The residue to look at first is an aspartate at the very end of a target helix, just before a glycine. It is an exposed negative charge beside a leucine-rich groove, and the starting binder grips it from two neighboring positions. The target is the Terminase small subunit from Methylocystaceae (possibly one domain of it), and the binder is an 88-residue minibinder. Terminase small subunits help phages recognize their DNA for packaging. Everything below, structures and binding changes alike, is computed by a prediction model and not measured in a lab.

Target sequence: MAKRDRAYFERRLRRDHPTIYRDLLDGKYASVREASIAAGLQKDRSTLQVMKSQWGKATTAEKADFLKWARGVTRTAPSSTAPMPLLDKDRKLLPAAAARIEHIQTVLGMKMGKLMALMGFKPLNAALGLALRTGSRVNLDLEAALKKLLADNAHL

Starting binder sequence: MTKEEILKIVDELIEEFTKLIERLGTLEELKELTEKNREKFKKIFKYIFEQDKKNYIDMSIEDIVNYLADEGPNRSMLKLIKKEVESY

Backbone model:
Amino acid sequence: MAKRDRAYFERRLRRDHPTIYRDLLDGKYASVREASIAAGLQKDRSTLQVMKSQWGKATTAEKADFLKWARGVTRTAPSSTAPMPLLDKDRKLLPAAAARIEHIQTVLGMKMGKLMALMGFKPLNAALGLALRTGSRVNLDLEAALKKLLADNAHL
Amino acid sequence: MTKEEILKIVDELIEEFTKLIERLGTLEELKELTEKNREKFKKIFKYIFEQDKKNYIDMSIEDIVNYLADEGPNRSMLKLIKKEVESY
Repeated sequence: MAKRDRAYFERRLRRDHPTIYRDLLDGKYASVREASIAAGLQKDRSTLQVMKSQWGKATTAEKADFLKWARGVTRTAPSSTAPMPLLDKDRKLLPAAAARIEHIQTVLGMKMGKLMALMGFKPLNAALGLALRTGSRVNLDLEAALKKLLADNAHL
Repeated sequence: MTKEEILKIVDELIEEFTKLIERLGTLEELKELTEKNREKFKKIFKYIFEQDKKNYIDMSIEDIVNYLADEGPNRSMLKLIKKEVESY
């Protein structure tokens, strides 16, 4: 039996939900998963629920490694936290910053163009997408905008 | 190239992507259509870079086109491109 992967859901949407599938092709949905949730083919599971499920499957060593990482990324000092470092010495996004940016994008439900416009850039500016996907350098203007984005959405 | 020539290319792309949407094409076909039209996208972004250099200072046309090919530009993005070109 074929696994329920992205291709499976694409076929299901195309066959059984052509209106939603057209909207996916037209860019209304950011991903096959988002369109599949809209079609009722997948549940919108919270990040916490997914994490709890994977925790139950993890080995003792994996749990210990996760806790060490999680203690390094503390949520218990939220209002007084020093600004999260955004870039490494090569001006590439640090993994924690990249994860925060992607989380904010997901919670706000914004495609990259809309997120760029929110930050004061042209929607066609690919700098953030390239920084996230390929590790491209982040210039000073994008750095300043990302710092503001992270500060404005620190509660998310 | 002139603004009008670029807008004609953008409109041709919108037409092609509209046809793909109307026949319920696959997401792989969307990526293939983007790659097939790589030179048209390069012309469009060359024009945009000439009009707004500071906004694109650390990027190359090739990097932008590769990003678009991998993300699969869609008709909504092409309409944003059209609006940007019209504003110049």

That aspartate is the target's D26. In the starting model, the binder's R75 forms a salt bridge with it and S76 hydrogen-bonds to it. Nearby, binder leucines cover the target's L24 and L25. Further along, the binder meets a second patch running from K122 through A126 and L130 to R133.

## Round 1: L20M + R75N + E84K

The affinity conferred by L20M + R75N + E84K is predicted to trail that of the best design so far, which here is the start. On the binder, L20 sits in helix 1 against the target's L25. R75 and E84 are in helix 4, salt-bridged to D26 and K122. The model gives no reliable placement for the new side chains. A likely factor is charge: N75 can't pair with D26, and K84 would face K122 with like charge. The swaps came together, so none can be blamed alone.

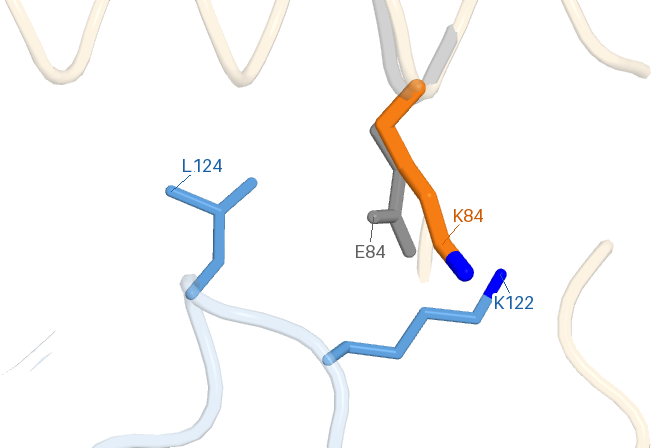
Close-up of E84K, the variant laid onto the earlier design's pose, with the old side chain gray, the new one orange and the target's K122 and L124 blue. These views use one predicted model apiece and draw its polar contacts as dashes; only those that persist from model to model count as bonds in the text.

## Round 2: L24E + Y56D + M59W

The L24E + Y56D + M59W variant is built from the same starting design. Toward the target, it is predicted to be much the weaker binder. All three positions are in binder loops. L24 covers the target's Y21 and R22 while its backbone hydrogen-bonds to R14, Y56 rests on N125, and M59 sits over A126, A127 and L130. The variant's pose is too uncertain to read new contacts. Two packing side chains become acids, which probably costs something, but the bundle hides each swap's share.

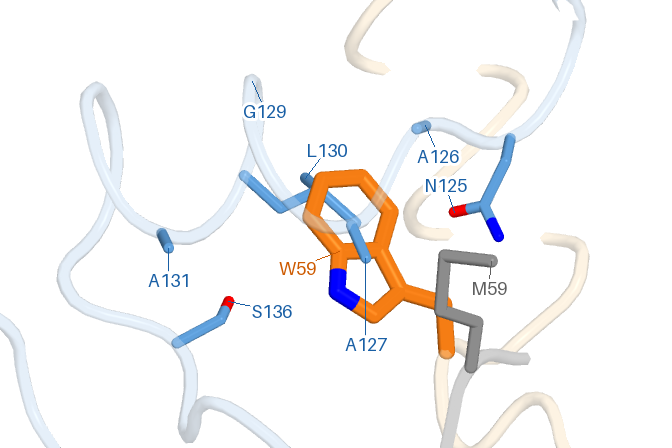
Close-up of M59W, the variant laid onto the earlier design's pose, with target residues including A126, A127 and L130.

## Round 3: Y56A + Y67H + Y88H

The Y56A + Y67H + Y88H variant of the binder is predicted to keep its affinity, more or less, so the best design so far doesn't change. Y56 touches N125 from its loop, Y67 in helix 3 lies on A126, G129 and L130, and Y88 at the chain's end is only near K122. None of the three replacements holds a lasting contact. N55 also lets go of K122 and N125, and E84 leaves L124, while L24 picks up P18. These contacts don't explain why the prediction holds level.

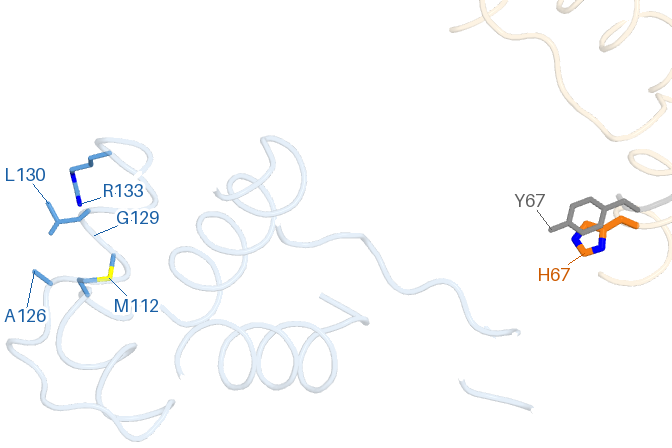
Close-up of Y67H, with target residues including A126, L130 and R133.

## Round 4: L27H

L27H: seems to hurt binding, according to the prediction. L27 is in binder helix 2, where its side chain nestles against the target's E10, L24 and L25 and its backbone hydrogen-bonds to E10 and Y21. The model can't place H27 with any confidence. The plain inference is polarity: histidine is poorer company for two leucines than leucine is. The best design so far keeps L27.

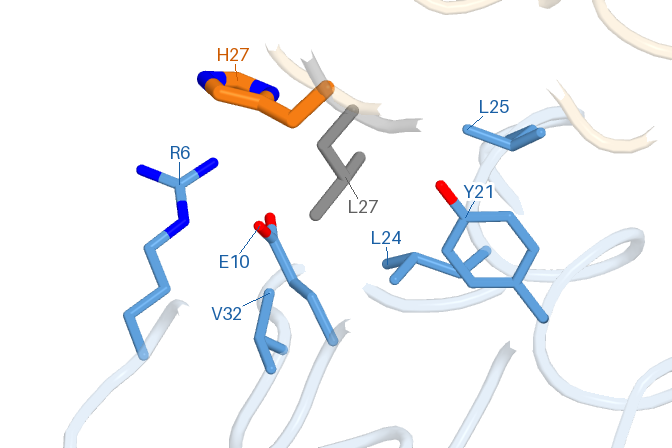
Close-up of L27H, with target residues including E10, Y21, L24 and L25.

## Round 5: K43I

With K43I assessed, the binder is predicted to perform about like the best design so far. K43 is in helix 2 and touches nothing on the target, and I43 doesn't either. The one recorded shift is elsewhere, with Y56 now reaching L124. A residue that faces away from the target has little direct say in binding, which probably covers this case. The swap isn't carried forward.

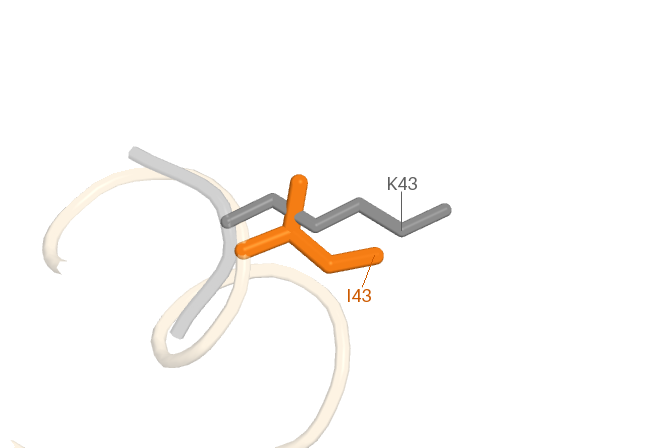
Close-up of K43I, where no target residue is close enough to be drawn.

## Round 6: D70T + N74L + E84W

The affinity conferred by D70T + N74L + E84W is predicted to roughly equal that of the best design so far, which stays in place. On paper much is given up. D70 in helix 3 has a salt bridge with R133, N74 in the next loop rests on D26 and G27, and E84 in helix 4 has a salt bridge with K122 and also covers L124. None of the new side chains keeps a steady contact. L20 leaves L25, N55 leaves K122, and S76 loses its backbone hydrogen bond with D26. The contacts don't account for the level result.

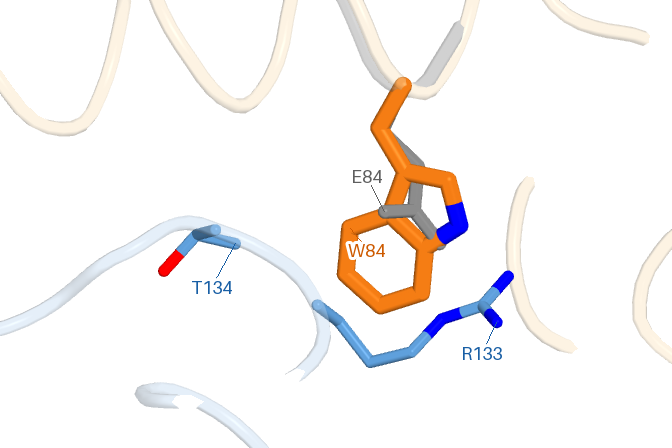
Close-up of E84W, the old binder laid onto the new pose, with the target's R133 and T134.

## Round 7: L20G

The L20G variant is built from the best design so far, still the start. Toward the target, it is predicted to be the weaker binder. L20 is in helix 1, with its side chain against the target's L25. The variant gets no dependable pose, so its contacts can't be compared. Glycine has no side chain to cover L25 and tends to loosen a helix, and either could plausibly contribute.

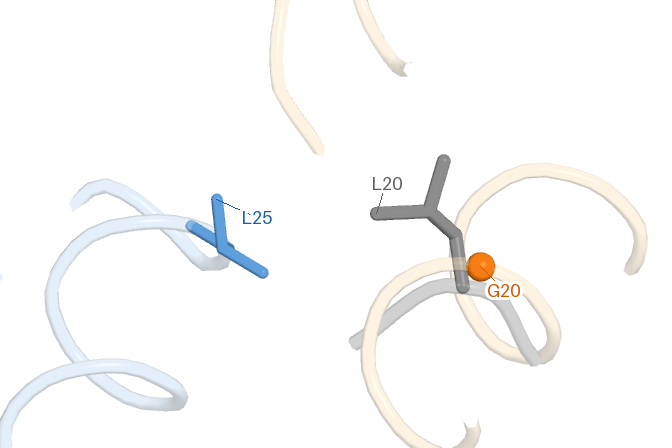
Close-up of L20G, with the target's L25.

## Round 8: L27F + I57M + D63T

The L27F + I57M + D63T variant of the binder is predicted to lose affinity. L27 is the helix 2 residue set against E10, L24 and L25. I57, in a loop, is only near N139, and D63 in helix 3 only near L130. Again the new pose is too uncertain to interpret. Phenylalanine is greasy like leucine but bulkier, so a tight fit at 27 may be part of the trouble, though the other two swaps can't be cleared. The best design so far stays put.

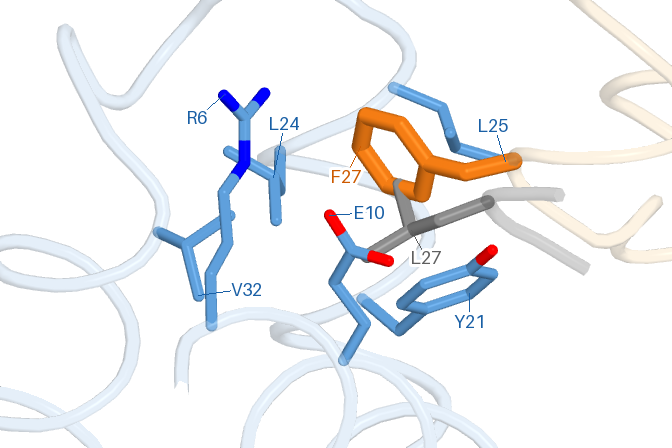
Close-up of L27F, with target residues including E10, Y21, L24 and L25.

## Round 9: I64Y

I64Y: seems to help binding, as predicted. I64 is in helix 3, close to the target's A126 but hardly using it. Y64 lies properly against A126, and its side chain hydrogen-bonds to the backbone of L124. Tyrosine offers both a ring to pack and a hydroxyl to bond, which likely suits this spot. I64Y is carried forward, and the best design so far now has Y64.

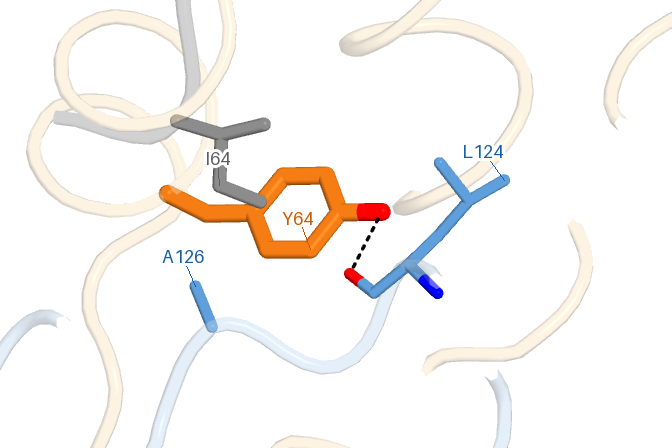
Close-up of I64Y, with the target's L124 and A126.

## Round 10: M59V

With M59V assessed, the binder is predicted to outperform the best design so far. M59, in the loop before helix 3, covers A126, A127 and L130, while V59 keeps only L130. The neighbors change too. The side chain of Y56 now packs against A126 and hydrogen-bonds to its backbone, giving up N125, and the backbone of N55 bonds to N139. N74 loses D26 and G27. Perhaps the smaller valine leaves Y56 more room at A126. M59V is carried forward alongside I64Y.

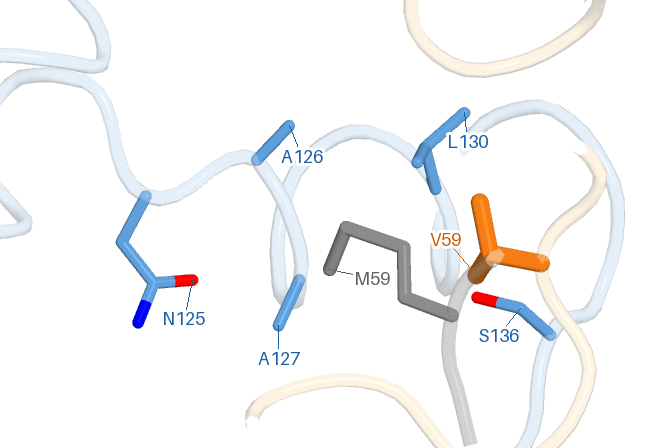
Close-up of M59V, with target residues including A126, A127 and L130.

## Round 11: I57H

The affinity conferred by I57H is predicted to trail that of the best design so far by a wide margin. I57 now packs on the target's R137 and N139 from its loop. H57 keeps N139, even adding a hydrogen bond to it, but drops R137. Around it, Y56 loses its bond to A126, L30 leaves L25, and N55's backbone bond moves from N139 to N125. L24 and T26 gain R14. The likely reading is that one new polar contact doesn't repay the disturbed loop. I57 stays.

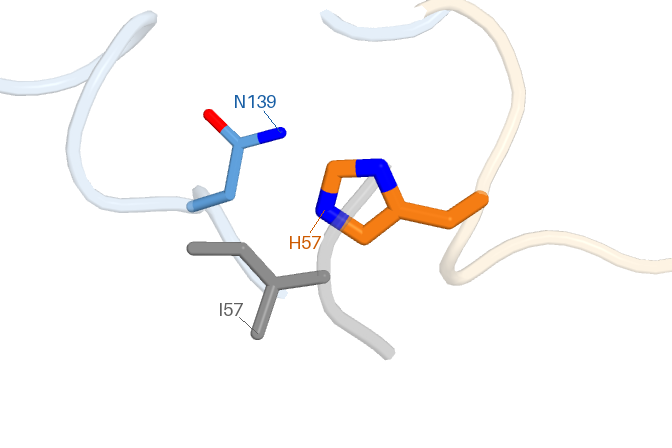
Close-up of I57H, the old binder laid onto the new pose, with the target's N139.

## Round 12: K19E + Y56E + D58Q

The K19E + Y56E + D58Q variant is built from the best design so far, the one with Y64 and V59. Toward the target, it is predicted to be the weaker binder. K19 in helix 1 touches nothing before or after. Y56 packs on A126 and A127 and hydrogen-bonds to A126's backbone, and D58 has a salt bridge and a backbone-directed hydrogen bond to R137. E56 and Q58 hold none of this. Neutral glutamine can't replace a salt bridge, which may matter, but the loss can't be divided among the swaps. None is kept.

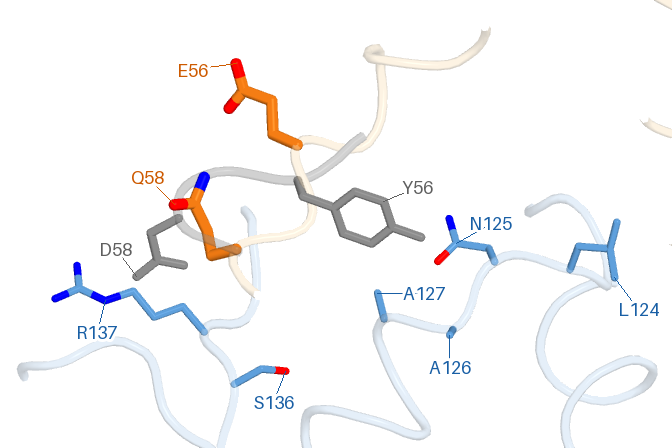
Close-up of Y56E and D58Q, with target residues including A126, A127 and R137.

## Round 13: Y67F

The Y67F variant of the binder is predicted to keep its affinity, within a small margin. Y67 in helix 3 lies across the target's A126, G129, L130 and R133, and F67 touches the same four. N74 also regains D26. The two side chains differ only by a hydroxyl, so the ring probably does most of the work here. The best design so far keeps Y67.

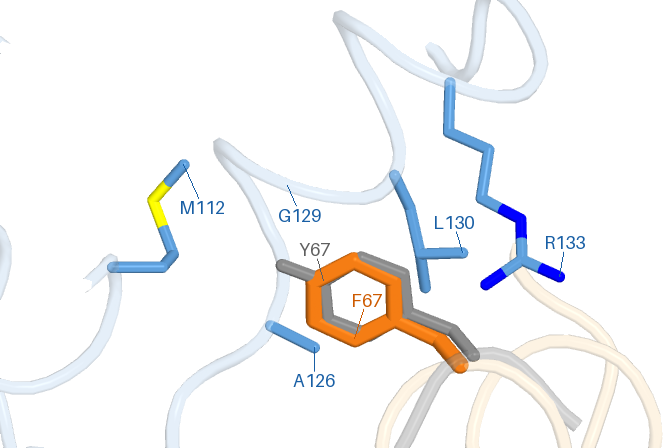
Close-up of Y67F, with target residues including A126, G129, L130 and R133.

## Round 14: L68M + A69L + N74I

L68M + A69L + N74I: seems to help binding, by the model's estimate. L68 in helix 3 is barely within reach of L124, and M68 packs against it. A69, next door, has no target contact, nor does L69. N74 hovers near D26, G27 and K111, and I74 settles on none of them. N55 gains N125, while L20 loses L25 and E84 loses its salt bridge with K122. Methionine's longer reach to L124 may help, but the gain belongs to the trio. All three swaps are carried forward.

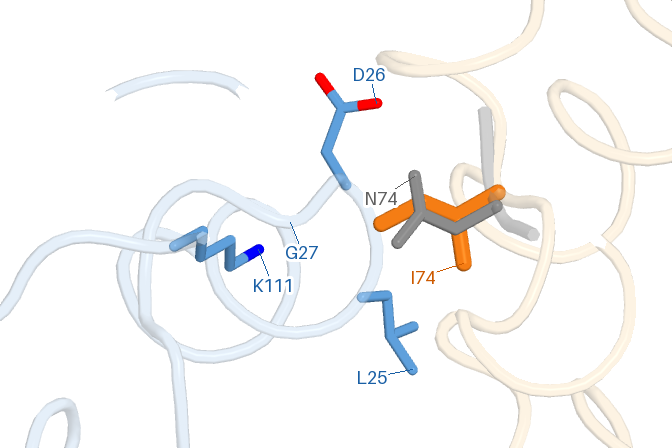
Close-up of N74I, with target residues including D26, G27 and K111.

## Round 15: I21V

With I21V assessed, the binder is predicted to perform about like the best design so far. I21 in helix 1 packs on R22, L25 and D26. V21 keeps R22 and L25 and lets go of D26. Valine is just a slightly shorter greasy side chain, so the core of the contact plausibly survives. I21 remains.

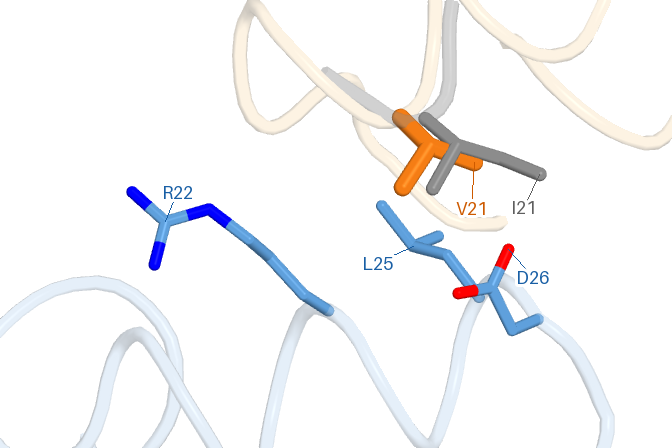
Close-up of I21V, with the target's R22, L25 and D26.

## Round 16: Y67T

The affinity conferred by Y67T is predicted to trail that of the best design so far. T67 still touches G129, L130 and R133 but no longer A126. D52 loses its salt bridge with K122, and D58 loses its hold on R137. Some contacts appear in exchange: Y56 on L130, D63 on T134 and E71 on M112. The likeliest cost is the aromatic ring, since threonine covers much less surface. Y67 stays.

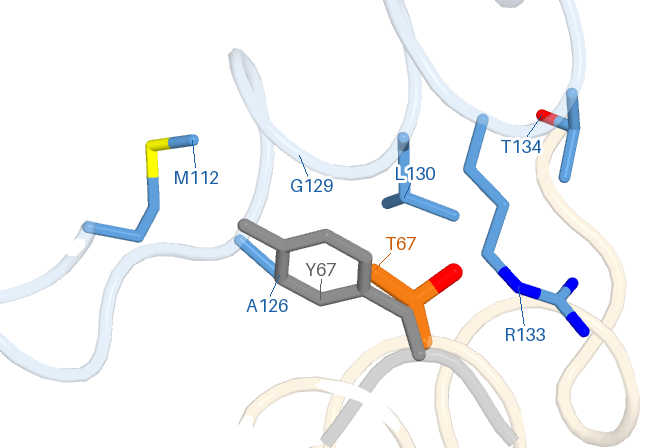
Close-up of Y67T, with target residues including A126, G129, L130 and R133.

## Round 17: Y67K

The Y67K variant is built from the best design so far, with Y67 as the residue replaced. Toward the target, it is predicted to be far the weaker binder. K67 touches G129, L130 and R133, the same three that T67 keeps, and also misses A126. E84 regains its salt bridge with K122 and P73 meets G27, while L27 leaves L24. Besides losing the ring, this swap puts a positive charge beside R133, a likely source of repulsion. Y67 stays again.

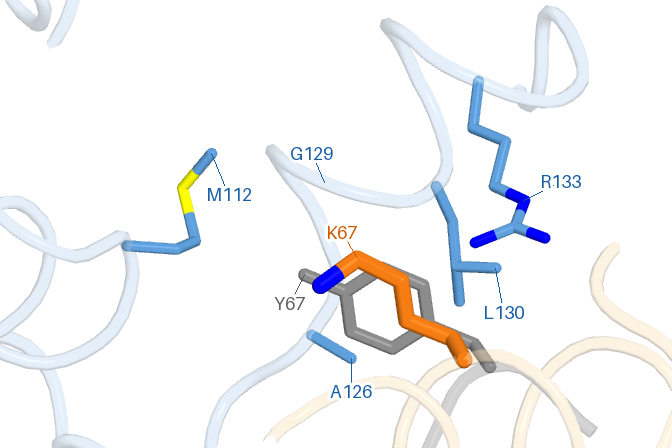
Close-up of Y67K, with target residues including A126, G129, L130 and R133.

## Round 18: D52N

The D52N variant of the binder is predicted to gain affinity. D52 in helix 2 has a salt bridge with the target's K122. N52, nearly the same size but uncharged, is only loosely near that lysine. Losing a salt bridge would ordinarily suggest a weaker binder, and the contacts don't explain the improvement. D52N is carried forward.

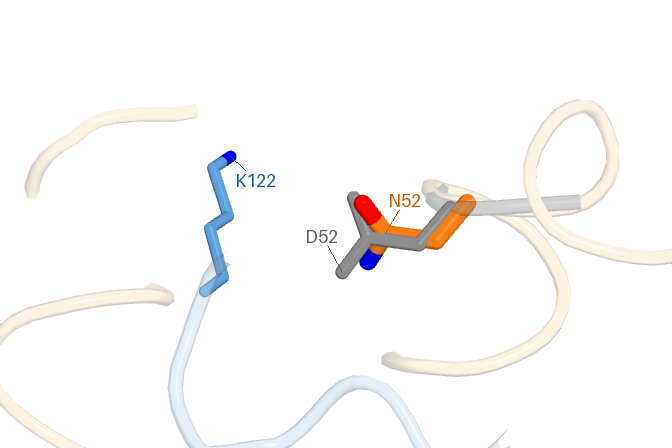
Close-up of D52N, with the target's K122.

## Where the design ends up

The overall best is the design from this last round, carrying D52N, M59V, I64Y, L68M, A69L and N74I. It is predicted to bind far better than the start, with a confidently modelled interface.

Final binder sequence: MTKEEILKIVDELIEEFTKLIERLGTLEELKELTEKNREKFKKIFKYIFEQNKKNYIDVSIEDYVNYMLDEGPIRSMLKLIKKEVESY

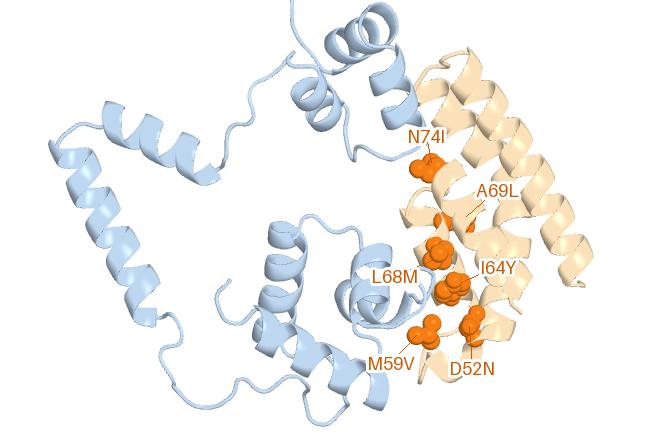
The whole final complex, with the target pale blue, the binder pale orange and the side chains that differ from the start shown as orange spheres.

## What this target wants from a binder

Around the target's L24 and L25, the predictions favor greasy side chains of moderate size. Keep leucine at 27: histidine alone is predicted to cost affinity, and phenylalanine does no better within a bundle. Position 21 accepts isoleucine or valine. At 20, avoid glycine. The L20 contact with L25 is missing from the final model, so that contact itself may not be essential.

Along A126 to R133, the predictions favor an aromatic ring at 67. Phenylalanine matches tyrosine, threonine is worse and lysine much worse, so avoid positive charge beside R133. Tyrosine at 64 is the clearest single gain with a visible reason, pairing with L124's backbone while packing on A126. Valine at 59 beats methionine. At 56, tyrosine makes good contacts in the final model, and both bundles that put an acid there are predicted to lose, though alanine passes in another. Keep isoleucine at 57, where histidine is strongly disfavored.

Charge needs more caution. In the final model R75 pairs with D26, D70 and E71 pair with R133, and D58 holds R137. These match the target's charges and are sensible to keep, but no swap tests any of them alone, and one bundle without D70's charge comes out level. Near K122, a salt bridge isn't a reliable guide: replacing D52 with asparagine is predicted to help. Lysine at 84 appears only in a losing bundle, but like charge facing K122 is still a reasonable thing to avoid.